# Mutating an antibody against a DUF433 protein

The target is a DUF433 domain-containing protein from an unclassified Scytonema: MKKIIKVTSQGISLDQFIIWAVAEKIGILNQPVDDPAFLGITYRSGASGMRVPVLQGTGLRVQTVVIANQQWGLSVPQIADEYNLSENQVHEALAFYVAHSQEIDRAIAAEQAFESHHV

The starting binder is an antibody Fv: VH: EVQLVQSGAEVKKPGDSLKISCKGSGYDFRRGWIGWVRQKPGKGLEWMGIILTGFDITRYSPSSLGQVSISVDKSISTAYLQWSSLKASDTAMYYCARIGAEGGEDSNPDAYDYWGQGTLVTVSS VL: QSVLTQPPSVSAAPGQKVTISCSGSNSNFGFNEVSWYQQLPETAPKLLIYENSKRPSGIPDRFSGSKSGTSATLGITGLQTGDEADYYCGTIFESSLRTVFGTGTKVTVL

The two are predicted to dock like this:
Amino acid sequence: MKKIIKVTSQGISLDQFIIWAVAEKIGILNQPVDDPAFLGITYRSGASGMRVPVLQGTGLRVQTVVIANQQWGLSVPQIADEYNLSENQVHEALAFYVAHSQEIDRAIAAEQAFESHHV
Amino acid sequence: EVQLVQSGAEVKKPGDSLKISCKGSGYDFRRGWIGWVRQKPGKGLEWMGIILTGFDITRYSPSSLGQVSISVDKSISTAYLQWSSLKASDTAMYYCARIGAEGGEDSNPDAYDYWGQGTLVTVSS
Amino acid sequence: QSVLTQPPSVSAAPGQKVTISCSGSNSNFGFNEVSWYQQLPETAPKLLIYENSKRPSGIPDRFSGSKSGTSATLGITGLQTGDEADYYCGTIFESSLRTVFGTGTKVTVL
């Protein structure tokens, strides 16, 4: 009720408000779910309820493997040794990244934007 | 059990060099990170830098860059924090702390799960 | 250099609840995992909370953590005189390996 009243007092029509509310609900319904092509990857709740892909059984985020590979320059065997993973687990995380790169790149970039705003 | 044991307190003069140590035990020291955190008298925690111990990858805070050096000796599971020339403003408690990278659901690369007891460094003229 | 703001102090009587906020400056803080540390007088910090709300083994459930948007919160229920300490939030930026600690909050038990 108060949200609708505030929107209409700002000159936004009820139709426009309904369109925005439906778009918000579609975003919620589009939360990521497990990809059956990647049985070793699952999602956990992250900060603020956002879903975060992890290596199943580890709690380790897929983005952690991606950062270690792409930004630190570690090879697959080096990442496996560092995090006590099999090389197959590391390969699966990197393959998941290729298939889901927009999702993971967005999460990495958001962290970088917050850091650079405060450096 | 995981332990980080630091070298003893130091009393120094401005211009002195100093190397303090942090020895890890109870885990594979080649995995994870060791961070250094200082706390000046009556002040909060200030991150100084970190080292990924298996690969000698270091990062420094802006205030620490060029002022201190972080290193490891993996053969004795020891990390170091080193000054070439101490200043009076370096008077502080210095902590080492680890970020574990051991597998399982308890792996957490975003928290310092074990801390050393601290090394008090006093620099006075 | 700190980007995480905490109240300087909070206080309450034994048995009561305190909450400590940890505020980032924008919505991108929502992507960071927050940890909380207790520093008892004359001691090293100790991890209380990681991944926003998880407790390590040995931390009693009267310590709780939550995070929403640009703010994280540590709750302490059943306040005891042994809880009188400084409390810090913290986060690690994975790409840069930087850590930022909050400004710290002194908890006083009245």

The largely helical site offers hydrophobic surfaces at Trp72, Leu74 and Phe114, acids at Asp81, Glu82, Glu111 and Glu115, and positive charges at Arg44 and Arg61.

Antibody residues are marked VH or VL and numbered sequentially along each chain; unmarked residues are the target's. Every structure and outcome here is a computer prediction, with nothing measured.

## Step 1: VH Ile99→Leu, VL Phe93→His

VH Ile99 has no steady target contact, while VL Phe93 lies against Glu111, Phe114 and Glu115. What do leucine and histidine do here?

Prediction: The modelled interface deteriorates sharply. No reliable pose emerges, so contacts cannot explain why.

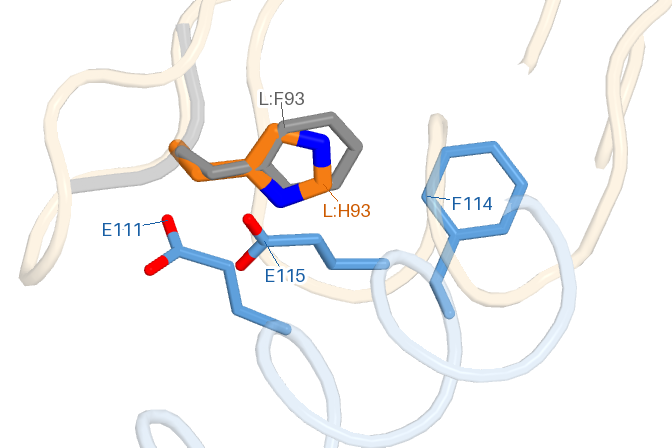
VL Phe93→His overlaid on the parent pose by Glu111, Phe114 and Glu115, with the old side chain gray, the new orange and the target blue. Dashes in these pictures mark polar contacts in a single prediction; the description keeps to bonds found in a majority of the models.

## Step 2: VL Asn28→Ile, VL Ser95→Lys

VL Asn28 touches Ala110 and Phe114, and VL Ser95 hydrogen-bonds to Gln71, Gln112 and, through its backbone, Glu111. How do isoleucine and lysine fare?

Prediction: They come out far behind, without a dependable pose. Lysine may be too long for serine's polar niche.

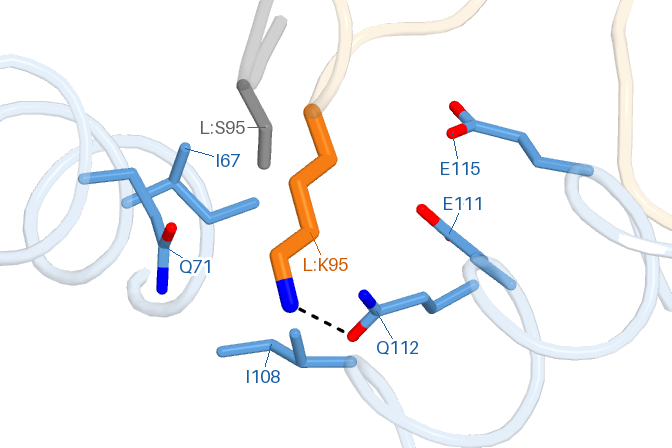
VL Ser95→Lys near Gln71, Glu111 and Gln112.

## Step 3: VH Gly32→Pro, VL Ser95→Gly

The backbone of VH Gly32 hydrogen-bonds to Glu82. What if it becomes proline while VL Ser95 loses its hydroxyl beside Gln71 and Gln112?

Prediction: The pair is computed to be very unfavorable, and its placement is uncertain. Proline lacks a backbone NH and glycine a side chain, so either could cost hydrogen bonds.

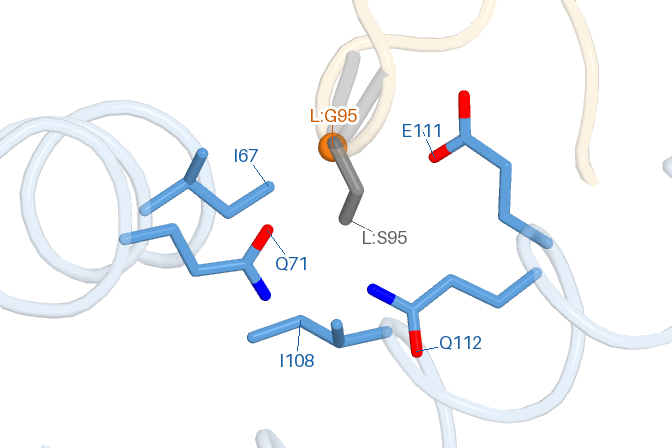
VL Ser95→Gly near Gln71, Glu111 and Gln112.

## Step 4: VH Gly32→Tyr, VL Phe31→Tyr

VH Gly32 bonds to Glu82, and VL Phe31 rests on Met50 and Ala110. Does tyrosine suit both places?

Prediction: The design falls far behind, with no trustworthy pose. Replacing glycine with a ring is the more drastic change, though either mutation could be responsible.

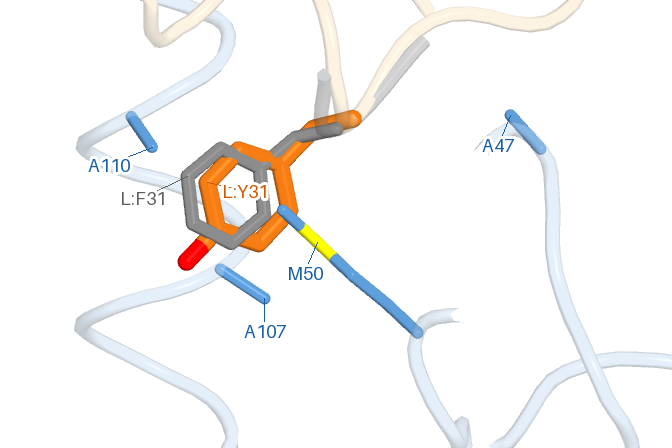
VL Phe31→Tyr near Ala47, Met50 and Ala110.

## Step 5: VH Ala101→Asp, VL Ser95→Gly

VH Ala101 sits against Glu82 and Tyr83. What follows from aspartate there, with glycine replacing VL Ser95 beside Gln71 and Gln112?

Prediction: The modelled interface deteriorates greatly, and the pose is unresolved. Repulsion from Glu82 may compound the loss of the hydroxyl.

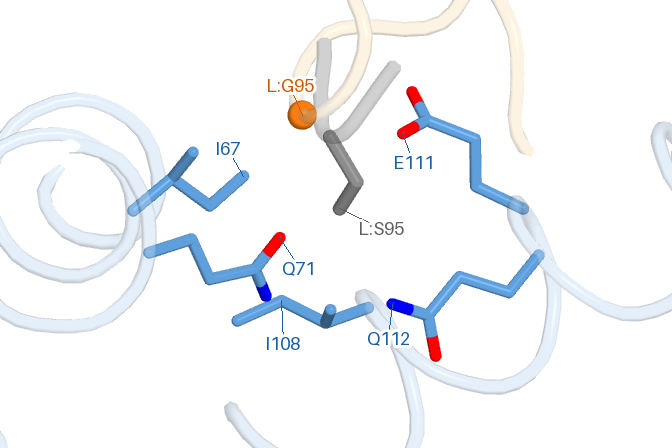
VL Ser95→Gly overlaid on the parent pose by Gln71 and Gln112.

## Step 6: VH Gly32→Glu, VL Phe29→Tyr

VH Gly32 meets Glu82, and VL Phe29 leans on Phe114. What do glutamate and tyrosine bring?

Prediction: They are computed to be strongly unfavorable, leaving no credible pose. An acid beside Glu82 is a plausible cause, as is simply losing glycine.

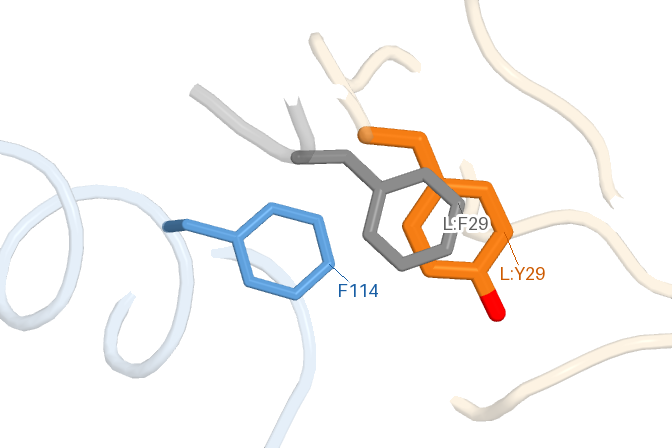
VL Phe29→Tyr beside Phe114.

## Step 7: VL Glu33→Gln, VL Glu94→Ser

VL Glu33 forms a salt bridge with Arg44. VL Glu94 forms one with Arg61, hydrogen-bonds to Gln63 and Thr64, and touches Ile67, but lies near like-charged Glu111. What if both become neutral?

Prediction: The modelled interface holds about level, and the parent sequence stays. VL Gln33 touches Arg61, VL Ser94 hydrogen-bonds to Gln63 and Glu111, and VH Asp110 pairs with Arg61. These contacts and reduced repulsion may offset the lost bridges.

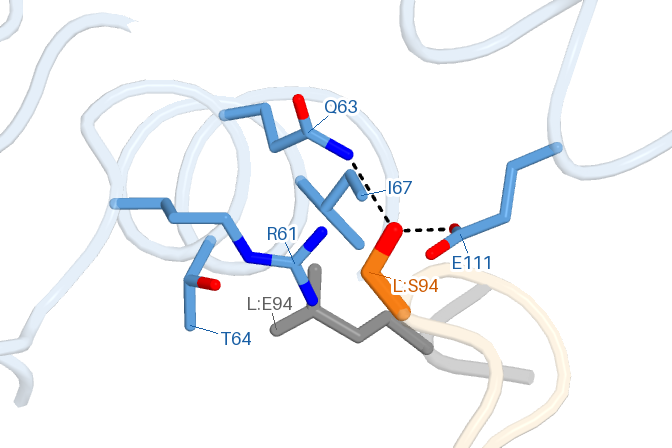
VL Glu94→Ser among Arg61, Gln63, Thr64 and Glu111.

## Step 8: VH Ala101→Ile, VL Phe93→Asp

VH Ala101 touches Glu82 and Tyr83, while VL Phe93 touches Glu111, Phe114 and Glu115. How are isoleucine and aspartate received?

Prediction: They come out far behind, with no reliable placement. Isoleucine may crowd its neighbors, and aspartate would put negative charge between two glutamates.

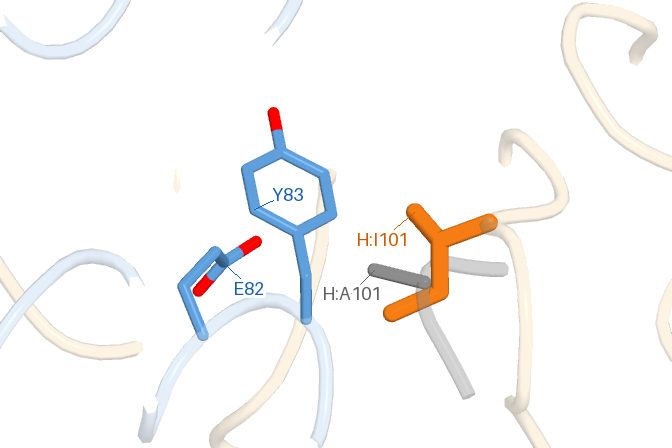
VH Ala101→Ile overlaid on the parent pose by Glu82 and Tyr83.

## Step 9: VH Gly32→Lys, VH Glu105→Asp

VH Gly32 bonds to Glu82, and VH Glu105 grazes Gly57, Thr58 and Gly59. What comes of lysine and a shorter acid?

Prediction: The modelled interface deteriorates severely, with an uncertain pose. Four different replacements of VH Gly32 now accompany large losses, suggesting a need for glycine's size or flexibility, although none is tested alone.

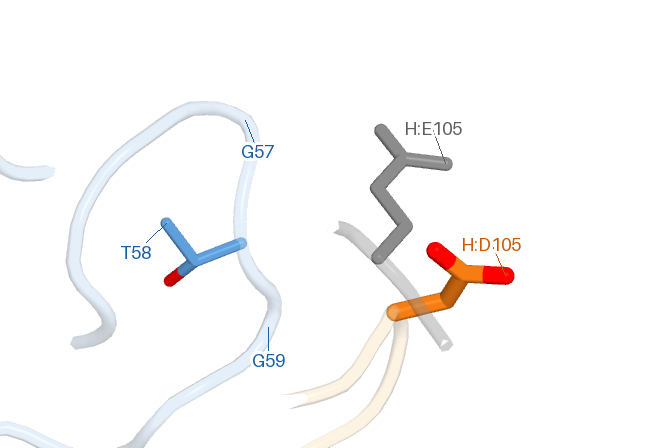
VH Glu105→Asp near Gly57, Thr58 and Gly59.

## Step 10: VH Phe55→Tyr, VH Gly100→Pro

VH Phe55 rests on Leu74, Gln78 and Glu82, while VH Gly100 has no steady contact. What do an added hydroxyl and a proline change?

Prediction: The modelled interface improves, and this becomes the parent sequence. VH Tyr55 keeps Leu74 and Gln78 and hydrogen-bonds to Asp81. Elsewhere, VH Ile57 reaches Leu74 and VL Leu4 reaches Phe114, while VL Glu33 loses Arg44. The gain may reflect the new bond, a stiffer CDR-H3 loop, or both.

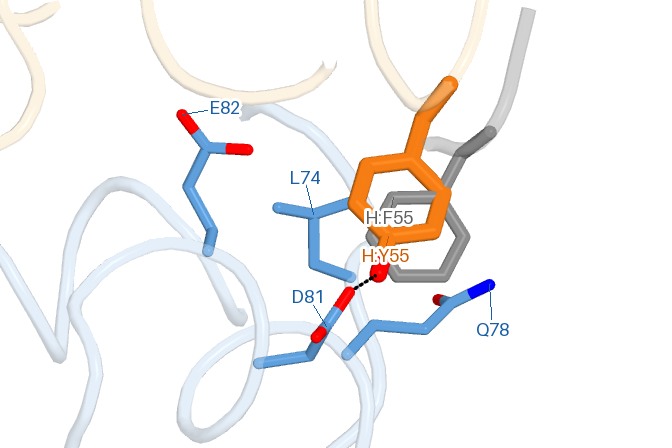
VH Phe55→Tyr near Leu74, Gln78, Asp81 and Glu82.

## Step 11: VH Gly54→Arg, VL Phe93→His

VH Gly54 makes no lasting contact, and VL Phe93 now touches Phe114 and Glu115. How do arginine and histidine fare in this background?

Prediction: They fall far behind, without a dependable pose. All three variants replacing VL Phe93 do badly, hinting that its hydrophobic ring matters.

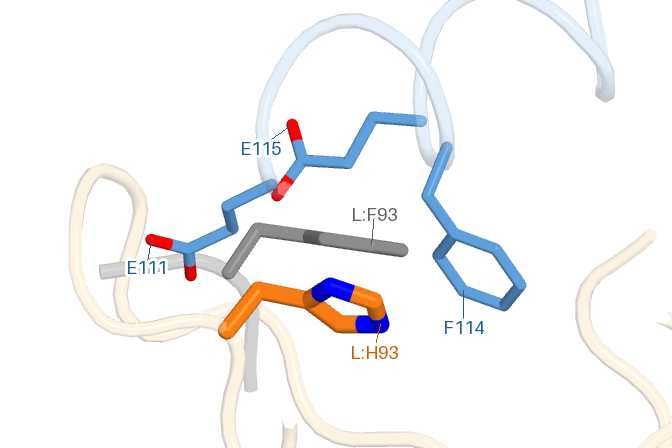
VL Phe93→His near Glu111, Phe114 and Glu115.

## Step 12: VH Leu52→Phe, VL Ser95→Arg

VH Leu52 now touches Glu82, and VL Ser95 hydrogen-bonds to Gln112. What happens when both grow?

Prediction: The pair is computed to be unfavorable. VH Phe52 meets Leu74 as VH Ile57 loses it, and VL Arg95 lies against Gln71 and Gln112 without the hydrogen bond. The new packing apparently fails to repay those losses.

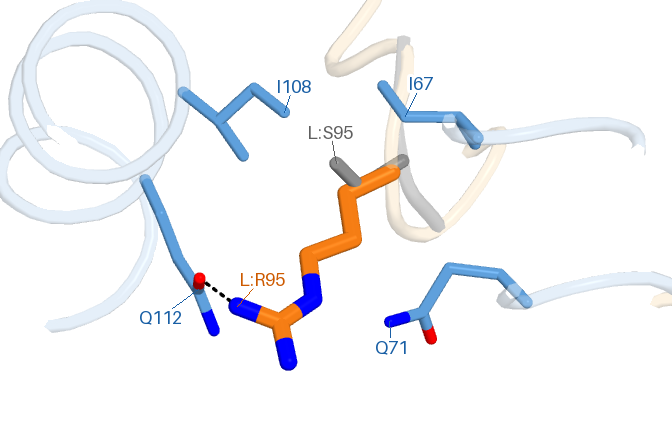
VL Ser95→Arg near Ile67, Gln71, Ile108 and Gln112.

## Step 13: VL Asn26→Leu, VL Asn32→Arg

Both asparagines touch Phe114, and VL Asn26 also hydrogen-bonds to His118. Where do leucine and arginine leave the design?

Prediction: It comes out behind. VL Leu26 makes no steady contact, while VL Arg32 forms a salt bridge with Glu111 but approaches Arg61. Lost packing and repulsion probably outweigh the bridge.

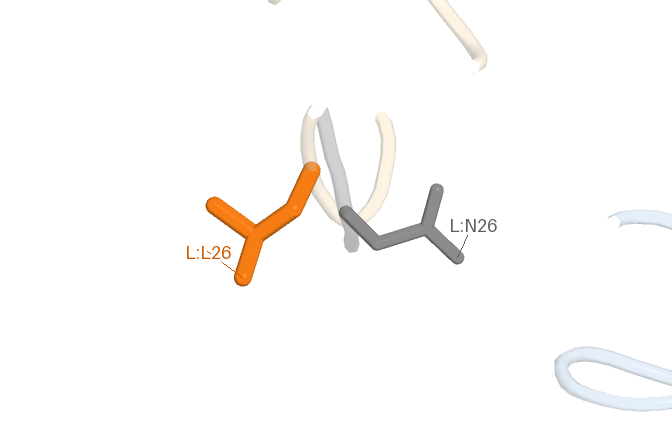
VL Asn26→Leu, with the old binder overlaid on the new pose and no target residue close enough to draw.

## Step 14: VL Ser27→Pro, VL Phe31→Leu

VL Ser27 has no stable contact, and VL Phe31 now rests on Ser48 and Ala110. What do proline and leucine do to CDR-L1?

Prediction: The modelled interface deteriorates. VL Pro27 reaches Ile12 and Trp20, but VL Leu31 only brushes the target, and VL Ser95 loses its bond to Gln112. Leucine may cover this surface less well than a ring.

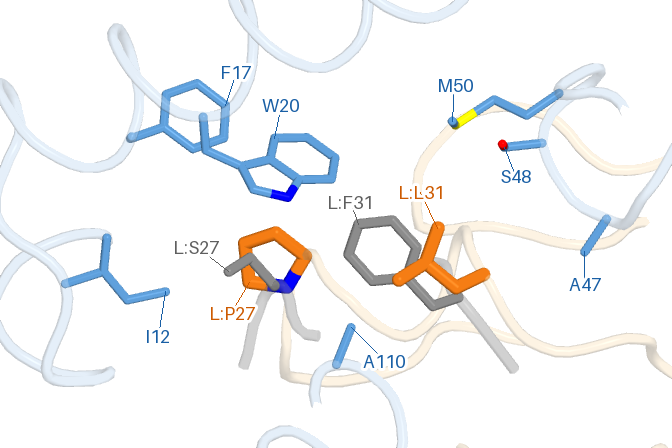
VL Phe31→Leu and VL Ser27→Pro near Ile12, Trp20, Ser48 and Ala110.

## Step 15: VL Ser27→Trp, VL Ser96→Ala

VL Ser27 lacks a steady partner, whereas VL Ser96 hydrogen-bonds to Glu115. What about tryptophan and alanine?

Prediction: They are computed to be highly unfavorable, with no convincing pose. Alanine cannot make serine's side-chain bond, and tryptophan may be too bulky.

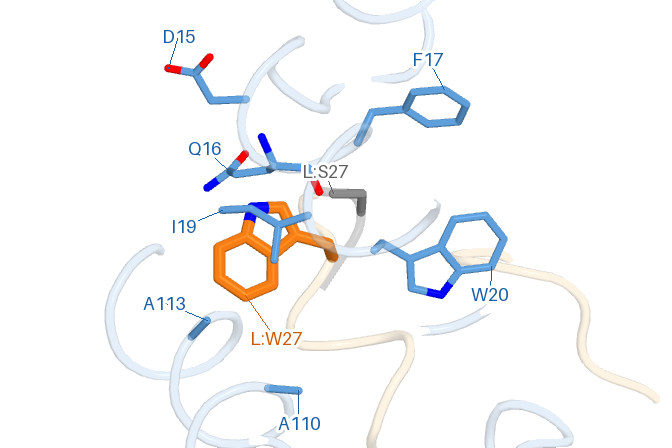
VL Ser27→Trp overlaid on the parent pose by Phe17, Trp20 and Ala113.

## Step 16: VL Gly30→Arg, VL Glu33→Phe

VL Gly30 skims Ser48, and VL Glu33 now lies against Ala47. How do arginine and phenylalanine compare?

Prediction: They come out ahead and enter the parent sequence. VL Arg30 only grazes Ala47 and Ser48, while VL Phe33 covers Gly46, Ala47 and Arg61. VL Glu51 pairs with Arg44, though VL Lys54 also nears that positive charge. The ring's broader packing is a likely contributor, but its effect is not isolated.

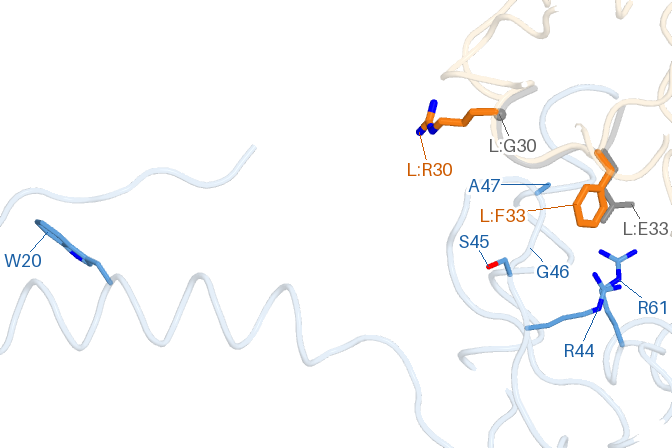
VL Glu33→Phe and VL Gly30→Arg near Arg44, Gly46, Ala47 and Arg61.

## Step 17: VH Trp33→Phe, VH Asp110→Leu

VH Trp33 leans on Trp72, and VH Asp110 forms a salt bridge with Arg61. What follows from a smaller ring and an uncharged leucine?

Prediction: The pair is computed to be favorable and is kept. VH Phe33 still meets Trp72, while VH Leu110 scarcely reaches Arg61. VH Leu52 and VH Ile57 gain Leu74, and VH Arg59 bonds to the backbone of Gln71. The smaller ring may let CDR-H2 settle closer, outweighing the lost bridge and lost bonds to Gly59 and Gln63.

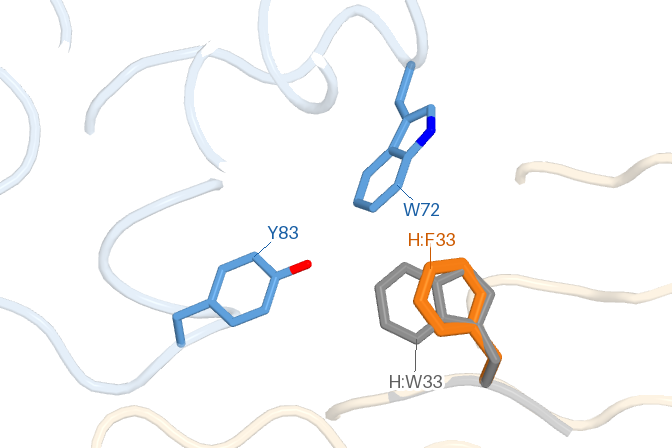
VH Trp33→Phe near Trp72 and Tyr83.

## What does this target want?

The best design comes out far ahead of the start in the prediction, carrying the mutations of steps 10, 16 and 17: VH: EVQLVQSGAEVKKPGDSLKISCKGSGYDFRRGFIGWVRQKPGKGLEWMGIILTGYDITRYSPSSLGQVSISVDKSISTAYLQWSSLKASDTAMYYCARIPAEGGEDSNPLAYDYWGQGTLVTVSS VL: QSVLTQPPSVSAAPGQKVTISCSGSNSNFRFNFVSWYQQLPETAPKLLIYENSKRPSGIPDRFSGSKSGTSATLGITGLQTGDEADYYCGTIFESSLRTVFGTGTKVTVL

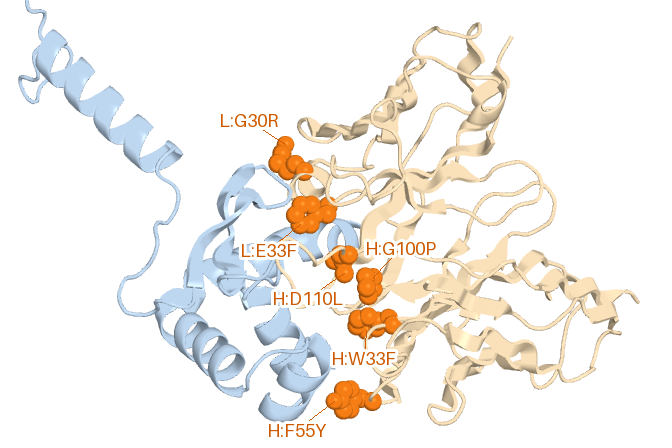
The final complex, with the target pale blue, the binder pale orange and the mutated side chains as orange spheres.

The predictions favor hydrophobic cover on two patches: VH Phe33, VH Leu52, VH Ile57 and VL Leu97 around Trp72 and Leu74, and VL Phe29 and VL Phe93 on Phe114. They also favor rings at VL 31 and VL 33, along Gly46 to Ser48, and a tyrosine at VH 55 that both packs and bonds to Asp81.

Polar contacts complete the modelled interface. VH Arg31 pairs with Asp81, VL Arg98 with Glu115, VL Glu51 with Arg44, and VL Glu94 with Arg61, although that last bridge appears replaceable. VL Ser95 and VL Ser96 offer small hydroxyl-bearing side chains to Gln112 and Glu115.

Because the mutations come in pairs, single-position lessons remain inferences. With that caution, the predictions favor keeping VH Gly32 and VH Ala101 small, and they weigh against placing acids beside the target's glutamates, replacing those two serines, or removing side chains that rest on Phe114.